# Mutating a nanobody against a 4'-phosphopantetheinyl transferase domain-containing protein

The nanobody covered a surface of helices, strands and loops on its target, a 4'-phosphopantetheinyl transferase domain-containing protein. CDR2 lay against a patch of aliphatic side chains bordered by histidines, while CDR3 reached a second hydrophobic patch with acidic and basic residues around it. All structures and effects on binding described here were computed, not measured, and may be mistaken.

Target sequence: MPLVRDEFIKPDVRLAVWRLTEAVEDFVVPRQLDLSMMRSDSRKCEVLAIYALLAHMTGRDGLLIDHDETGRPSVPGWKLGISHTKGWAALIMSKMRTVAIDIEYQSERVARVSDRFLRPDEKRGTVSCQLISWSAKETVYKLLSEENLQFSEMRLKTFEESDQGVVEVEDLKKPKSVMVNFELNKDYVLTYAVE

Starting nanobody: QVQLVESGGGLVQAGGSLRLSCAASGFTATIQVMAWYRQAPGKEREWVAAIFLEFGTIRYADSVKGRFTISRDNAKNTVYLQMNSLKPEDTAVYYCNVKARPKYDPEESYWGQGTQVTVSA

This is the structural model for those sequences.
């Protein structure tokens, strides 16, 4: 079953996750979508899975994803957050709320490079916490895309490693806090935020 | 070293056409956005057109929609702007902008030196 998550996080916010198992031929291709921009079948499948999620969550099959000047994705009538990684695609949507999502497949690579995105005061001792930290900063960056936040401009508060939880992320550029939800399982880390 | 080189600018009569190109080289990270901006004398730099490579989305400013076409060479990191039905108000320096996003590193945004487009009445 490719659709592995579909739930309302709030009455007006829906989140879904798709497990990538298909070939390109298995998808319904949106009529006006030009796949020639993608260089590989893997990339095509990632994009087509997002469109399948979009059709599922909206009940419409003709929507095309657009972007504003900051790169924020949109469709008419909806605010959305999009993320995909090796094996997984995720979509979060709301008619009224600004939303963002990030999904990261499990990998130990983050441990070798965590100093690139962690502030000196954000020590994290485990791969899981480092991956949650990365994903949370990605979610905040995308949520507040107009600010073009740098990693040093986002400060993570302390959080406990668990299967699910919340991490507070401070925006130091325009002072405020964002509460980022996280989930951890054997396959991926998922983070999301709602304004 | 990242370089963006614009070319194809010049002087053209109103109603004419020009094709701009921007050759991007030296990128080690995946390119996410390739865009054109312009700056007329005494004005702020303004966005003209963009290709968002993640989903193949193309956007145009309202002032150029229907007259300008952005495209790229799929085999190269080169972006083009075909400008048709040019008007004197299209007179500006045109800049290429490329954004790339390395994993675990900040987004990188690069600008070319610009190419002059002059449209005479």
């Amino acid at each position: 079953m490719p659709l592995v998550r579909d739930e309302f996080i709030k009455p007006d916010v829906r989140l879904a996750v798709w497990r990538l198992t298909e070939a390109v031929e298995d998808f319904v291709v949106p009529r006006q979508l030009d796949l020639s921009m993608m260089r590989s079948d893997s990339r095509k499948c990632e994009v087509l899975a997002i469109y399948a999620l979009l059709a599922h969550m909206t009940g419409r099959d003709g929507l095309l994803i657009d972007h504003d000047e900051t790169g924020r994705p949109s469709v008419p009538g909806w605010k959305l957050g999009i993320s995909h990684t090796k094996g997984w695609a995720a979509l979060i949507m709301s008619k009224m709320r600004t939303v963002a999502i990030d999904i990261e497949y499990q990998s130990e690579r983050v441990a070798r490079v965590s100093d690139r995105f962690l502030r000196p005061d954000e020590k994290r001792g485990t791969v899981s916490c480092q991956l949650i930290s990365w994903s949370a900063k990605e979610t905040v960056y995308k949520l507040l895309s107009e600010e073009n936040l740098q990693f040093s401009e986002m400060r993570l508060k302390t959080f406990e490693e668990s299967d699910q939880g919340v991490v507070e992320v401070e925006d130091l550029k325009k002072p405020k806090s964002v509460m980022v939800n996280f989930e951890l399982n054997k396959d991926y880390v998922l983070t999301y935020a709602v304004e | 070293q990242v370089q963006l080189v614009e070319s194809g600018g010049g002087l053209v009569q109103a109603g004419g056409s020009l094709r701009l190109s921007c050759a991007a080289s030296g990128f080690t990270a995946t390119i996410q956005v390739m865009a054109w901006y312009r700056q007329a004398p005494g004005k702020e730099r303004e966005w003209v057109a963009a290709i968002f490579l993640e989903f193949g989305t193309i956007r145009y400013a309202d002032s150029v929609k229907g007259r300008f076409t952005i495209s790229r060479d799929n085999a190269k990191n080169t972006v083009y702007l075909q400008m048709n039905s040019l008007k004197p108000e299209d007179t500006a320096v045109y800049y290429c902008n490329v954004k790339a996003r390395p994993k675990y590193d900040p987004e990188e945004s690069y600008w070319g030196q610009g190419t002059q487009v002059t449209v005479s009445a």

Residues were numbered sequentially along each chain, without an antibody numbering scheme. Each design was made from, and compared with, the best one so far, called the working design.

## Y104F

The first mutation removed the hydroxyl from Tyr104 in CDR3, whose side chain rested against the target's Arg109, Val110, Val113, Phe117 and Trp134. Predicted binding was essentially unchanged, and the starting nanobody remained the working design. Phenylalanine kept all these neighbours, suggesting that the ring mattered more than the hydroxyl.

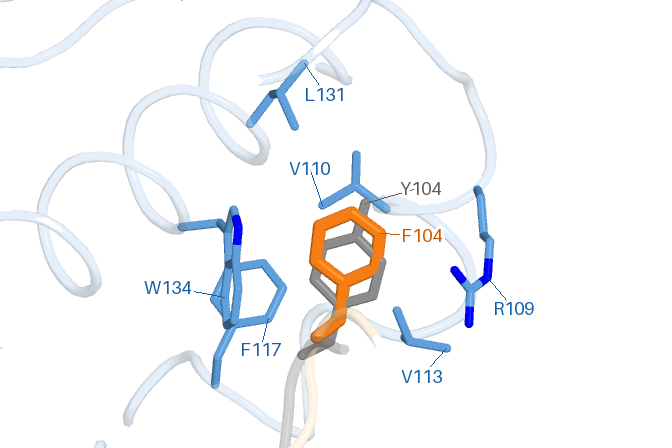
Y104F, with the old side chain in gray, the new one in orange, and target residues including Val110, Val113, Phe117 and Trp134 in blue. These views use one predicted model apiece and draw its polar contacts as dashes; only those that persist from model to model count as bonds in the text.

## F55R + Y104F

The same mutation was next paired with arginine at Phe55, a CDR2 residue nestled among the target's Val47, Ile50, Ile65, His67 and Ile82. This design ranked far worse and could not be placed reliably on the target. Since Y104F alone had been neutral, F55R was the likely cause, as it would have pushed a charge into largely nonpolar surroundings.

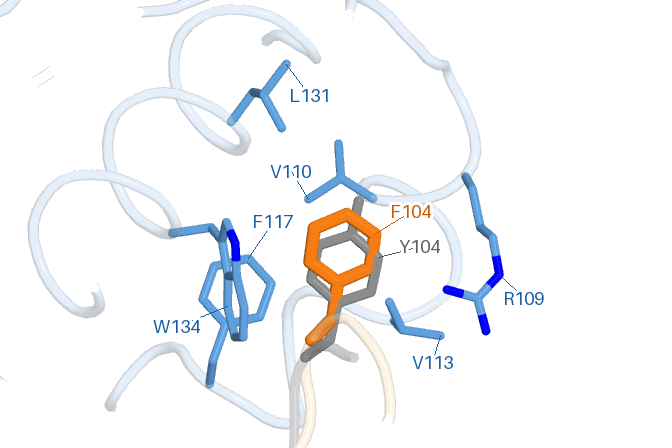
Y104F in the double mutant, with the target's Val110, Val113, Phe117 and Trp134.

## L53M + G56A

In CDR2, Leu53 only grazed the target's Met37, and Gly56 lay at the fringe of Met37 and Met38. Changing them to methionine and alanine left computed binding about level, so neither mutation was kept. Ala56 settled against Met37, while Met53 found no lasting partner. This edge of the interface apparently tolerated modest nonpolar changes without rewarding them.

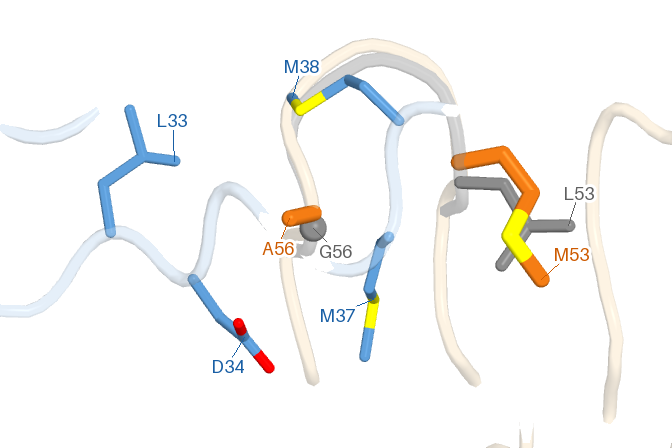
L53M + G56A beside the target's Leu33, Asp34, Met37 and Met38.

## Y104L + E107W

Both mutations fell in CDR3, where Tyr104 occupied its hydrophobic patch and Glu107 hydrogen-bonded to the target's Tyr141. The pair was predicted to impair binding and was dropped. No dependable bound structure emerged. Leucine may have covered the patch less well than a ring, or tryptophan may have fitted poorly, but the two effects could not be separated.

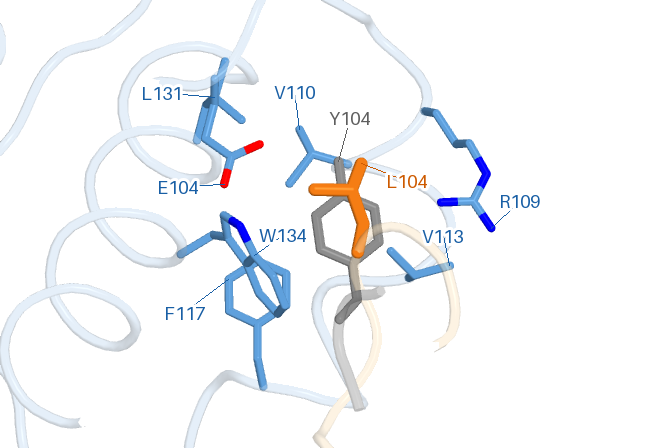
Y104L with the target's Val110, Val113, Phe117, Leu131 and Trp134.

## I51L

Ile51 of CDR2, in marginal contact with the target's Met37, was exchanged for its isomer leucine. The design ranked about the same and was not adopted. Leu51 met Met37 more fully, but the binder's Phe52 lost contact with the target's Gly71, and such small shifts may have cancelled out.

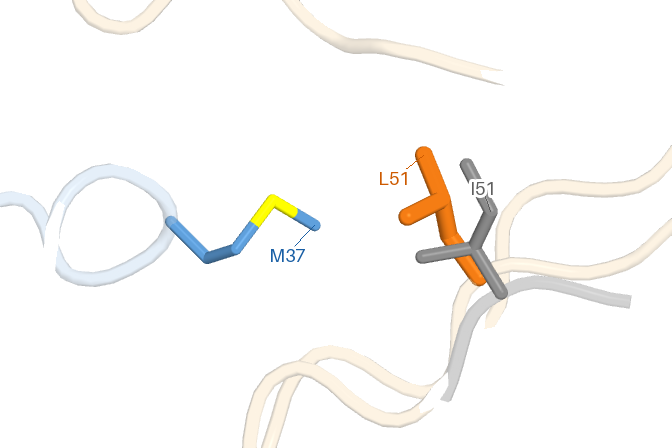
I51L next to the target's Met37.

## R59H + R101Y

Two binder arginines were replaced together. Arg59 in CDR2 formed a salt bridge with the target's Asp66 and a hydrogen bond to the backbone of His67, while Arg101 in CDR3 paired with Glu138 and leaned on Tyr141. Predicted affinity was lower, and the working design stood. The new binding geometry was uncertain, but removing positive charges that faced acidic residues was a plausible cause.

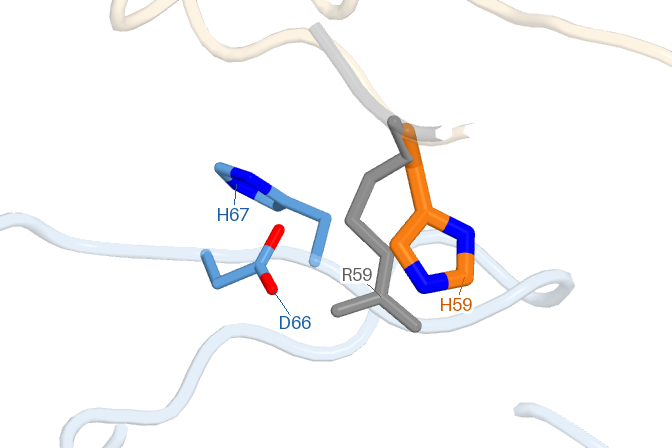
R59H with the target's Asp66 and His67.

## Y104N

Asparagine alone replaced the binder's Tyr104, the ring lying against the target's Val110, Val113, Phe117 and Trp134. Computed binding went down sharply, and no trustworthy complex was obtained. Given that phenylalanine had been tolerated, a short polar amide probably failed to supply the broad nonpolar face that this patch favored.

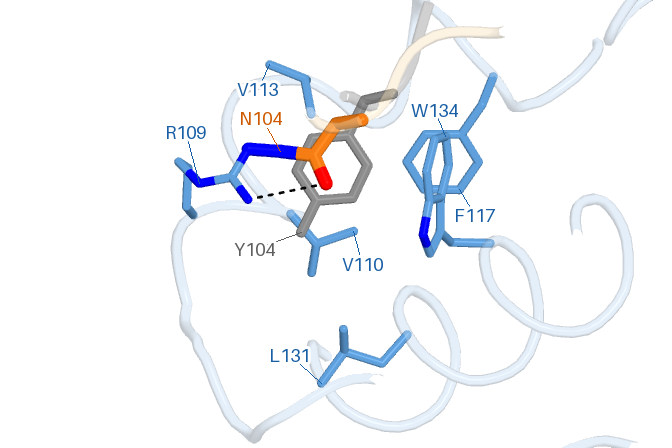
Y104N among the target's Val110, Val113, Phe117, Leu131 and Trp134.

## G56R

Arginine was introduced at the binder's Gly56, which had scarcely reached the target's Met37 and Met38. Predicted binding was weaker, and glycine stayed. Arg56 lay along both methionines, while framework Asn74 traded its hydrogen bond to the backbone of the target's Ser36 for contact with Met37. Positive charge may have been unwelcome near the target's Arg39 and Arg43, although the contacts did not establish this.

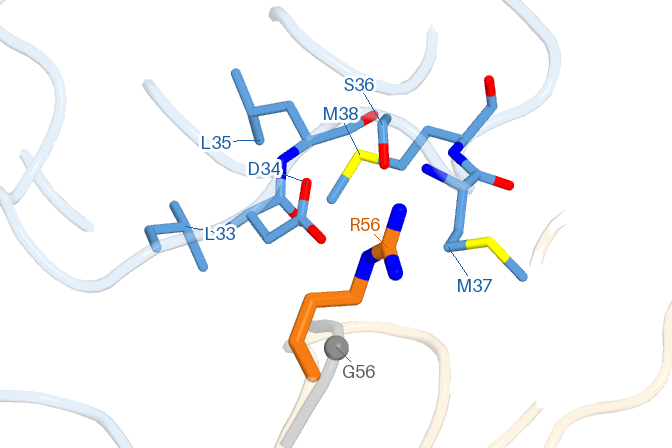
G56R alongside the target's Leu33 to Met38.

## F55L + D105S

This design put leucine at Phe55, in the CDR2 patch around the target's Val47, Ile50, Ile65, His67 and Ile82, and serine at Asp105, a CDR3 residue salt-bridged to the target's Arg116. It ranked better and became the working design.

Leu55 retained Val47, Ile65 and His67, and Ser105 hydrogen-bonded to Arg116. Nearby, the backbone of the binder's Leu53 gained a hydrogen bond to the target's Arg43, and the binder's Glu54 switched its hydrogen bond from His84 to His67. A smaller hydrophobic residue may have let CDR2 seat more comfortably, but neither mutation was tested alone, so the gain belonged to the pair.

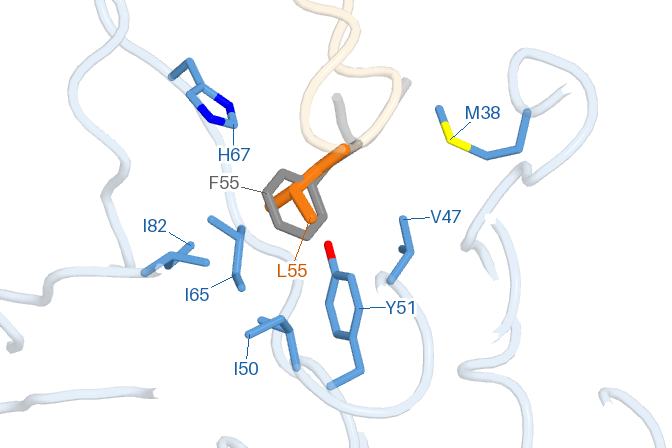
F55L with the target's Val47, Ile50, Ile65, His67 and Ile82.

## L55Y + R101N

The binder's new Leu55, touching the target's Val47, Ile65 and His67, became tyrosine, and Arg101, the partner of the target's Glu138, became asparagine. Predicted affinity was much lower, and the design was set aside. Its placement was too doubtful to yield contacts. A hydroxyl in the aliphatic patch, the missing salt bridge, or both could have been responsible.

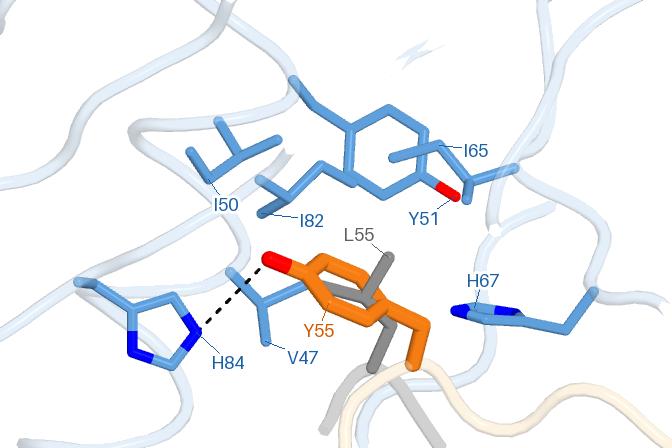
L55Y with the target's Val47, Ile50, Ile65, His67 and Ile82.

## G56M + R59Y

Methionine replaced Gly56 at the edge of the target's Met37 and Met38, and tyrosine replaced Arg59, which at this stage hydrogen-bonded to the backbone of the target's His67 and touched Asp68. Computed binding went down, so neither was retained. Met56 contacted both methionines, while Tyr59 rested on the target's Glu69 without the backbone bond. An arginine probably suited this acidic stretch better, though G56M may have shared the blame.

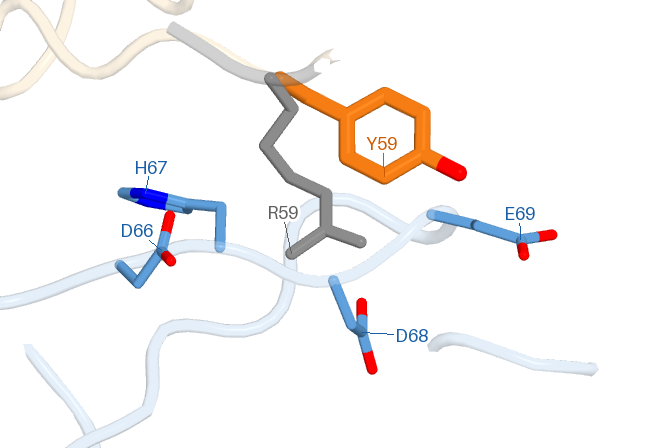
R59Y beside the target's Asp66, His67, Asp68 and Glu69.

## Y104E

Glutamate was placed at the binder's Tyr104, whose neighbours on the target now included Leu131 as well as Arg109, Val110, Val113, Phe117 and Trp134. The mutation was predicted to impair binding severely, and the model gave no reliable arrangement of the two proteins. Even with Arg109 nearby, a carboxylate seemed a poor substitute for a ring on so hydrophobic a surface.

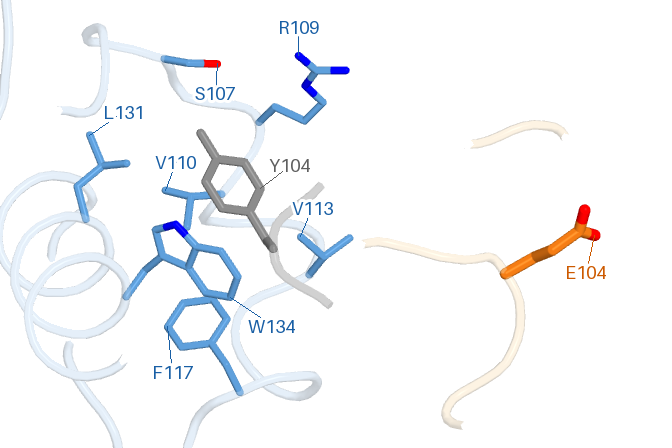
Y104E, laid onto the earlier design's pose, with the target's Arg109, Val110, Val113, Phe117 and Trp134.

## T57S + Y104K

Here lysine took the place of Tyr104 in the same patch, and serine replaced CDR2 Thr57, which both touched and hydrogen-bonded to the target's His67. The design ranked far worse and was discarded. Ser57 kept the hydrogen bond. The binder's Lys104 formed a salt bridge with the target's Glu104, but of the original patch it held only Val113 and Trp134. Lost hydrophobic packing was the likelier explanation, although T57S was not tested separately.

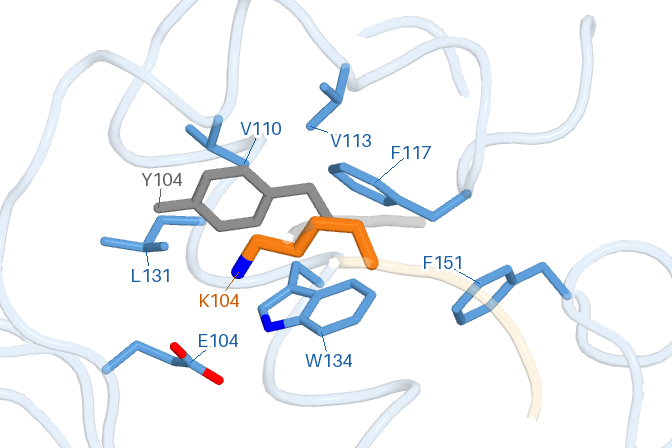
Y104K with the target's Glu104, Val113, Phe117 and Trp134.

## E107R

The charge was reversed at Glu107 of CDR3, which in the working design made only slight contact with the target's Tyr141. Predicted binding was stronger, and the mutation was carried forward. Arg107 formed a salt bridge with the target's Glu138 and lay against Tyr141, while the binder's Arg101 gained a salt bridge to the target's Glu104. This acidic region evidently favored a long cationic side chain over another carboxylate.

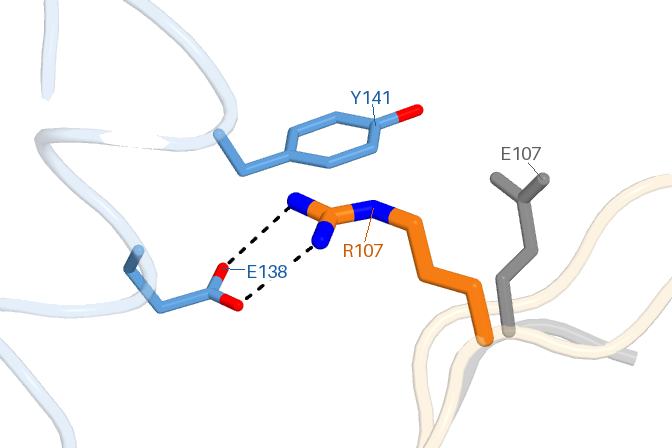
E107R with the target's Glu138 and Tyr141.

## G56K

Lysine was tried at the binder's Gly56, still only brushing the target's Met37 and Met38. Predicted affinity was lower, and the working design was retained. Lys56 reached both methionines, but the binder's Leu55 and Ile58 lost contacts they had by then made with Ile50 and Met37, respectively. As with arginine, a long positive side chain seemed ill suited here, and it may have displaced CDR2.

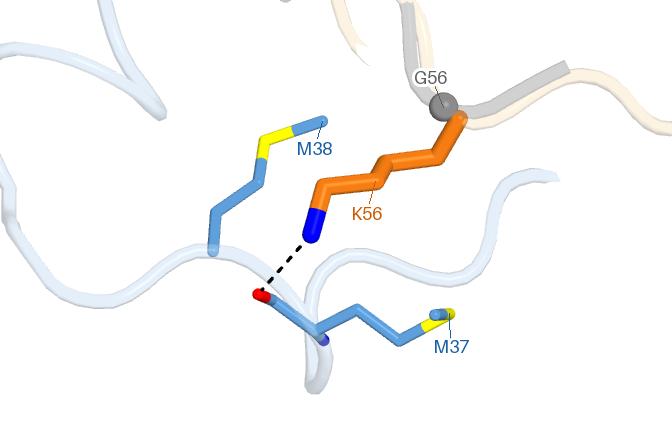
G56K against the target's Met37 and Met38.

## G56Y + I58N

Tyrosine at the lightly engaged Gly56 was combined with asparagine at Ile58, a CDR2 residue resting on the target's Met37. Computed binding hardly moved, and the pair was not kept. Tyr56 spread across the target's Met37, Met38, Arg43 and Val47, whereas Asn58 left Met37 and merely skimmed Asp66. A gain may have offset a loss, and bulk alone evidently did not rule out a residue at position 56.

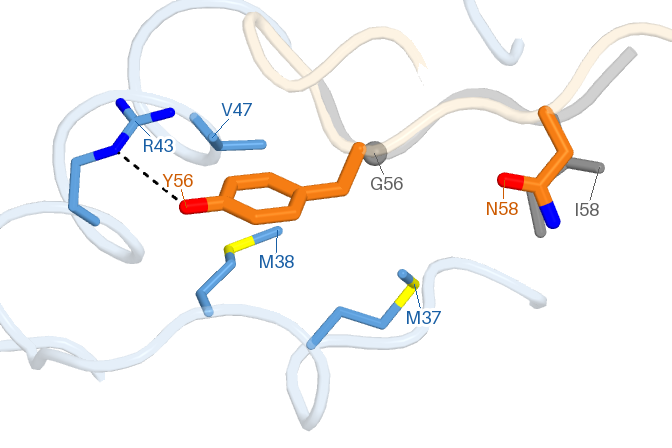
G56Y + I58N with the target's Met37, Met38, Arg43 and Val47.

## The resulting nanobody and the target's preferences

The best design carried F55L + D105S + E107R. It ranked far better than the starting nanobody, and its interface was predicted with confidence.

Final nanobody: QVQLVESGGGLVQAGGSLRLSCAASGFTATIQVMAWYRQAPGKEREWVAAIFLELGTIRYADSVKGRFTISRDNAKNTVYLQMNSLKPEDTAVYYCNVKARPKYSPRESYWGQGTQVTVSA

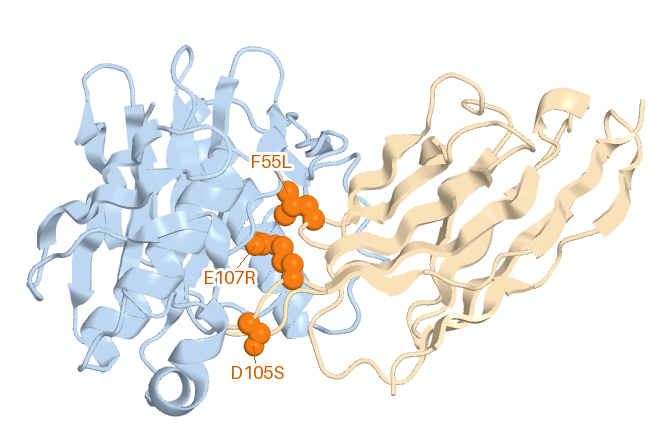
The final complex, with the target in pale blue, the nanobody in pale orange, and side chains that differ from the start as orange spheres.

The predictions favored a hydrophobic anchor in each of two loops. Binder position 104 called for an aromatic ring, tyrosine or phenylalanine, against the target's Val110, Val113, Phe117 and Trp134. Position 55 called for a nonpolar side chain among the target's Val47, Ile50, Ile65 and Ile82, with leucine faring best when accompanied by Ser105, which hydrogen-bonded to the target's Arg116.

Around these anchors, the predictions favored positive charge facing the target's acids: Arg107 and Arg101 toward Glu138 and Glu104, and Arg59 toward Asp66. Support was most direct for Arg107, since the other two were only replaced in double mutants. Extra contact with the target's Met37 and Met38 brought no predicted gain, and glycine sufficed at binder position 56. The changes to avoid, by these predictions, were charged or small polar residues at the anchors, arginine or lysine at position 56, and removal of the arginines that faced acidic residues.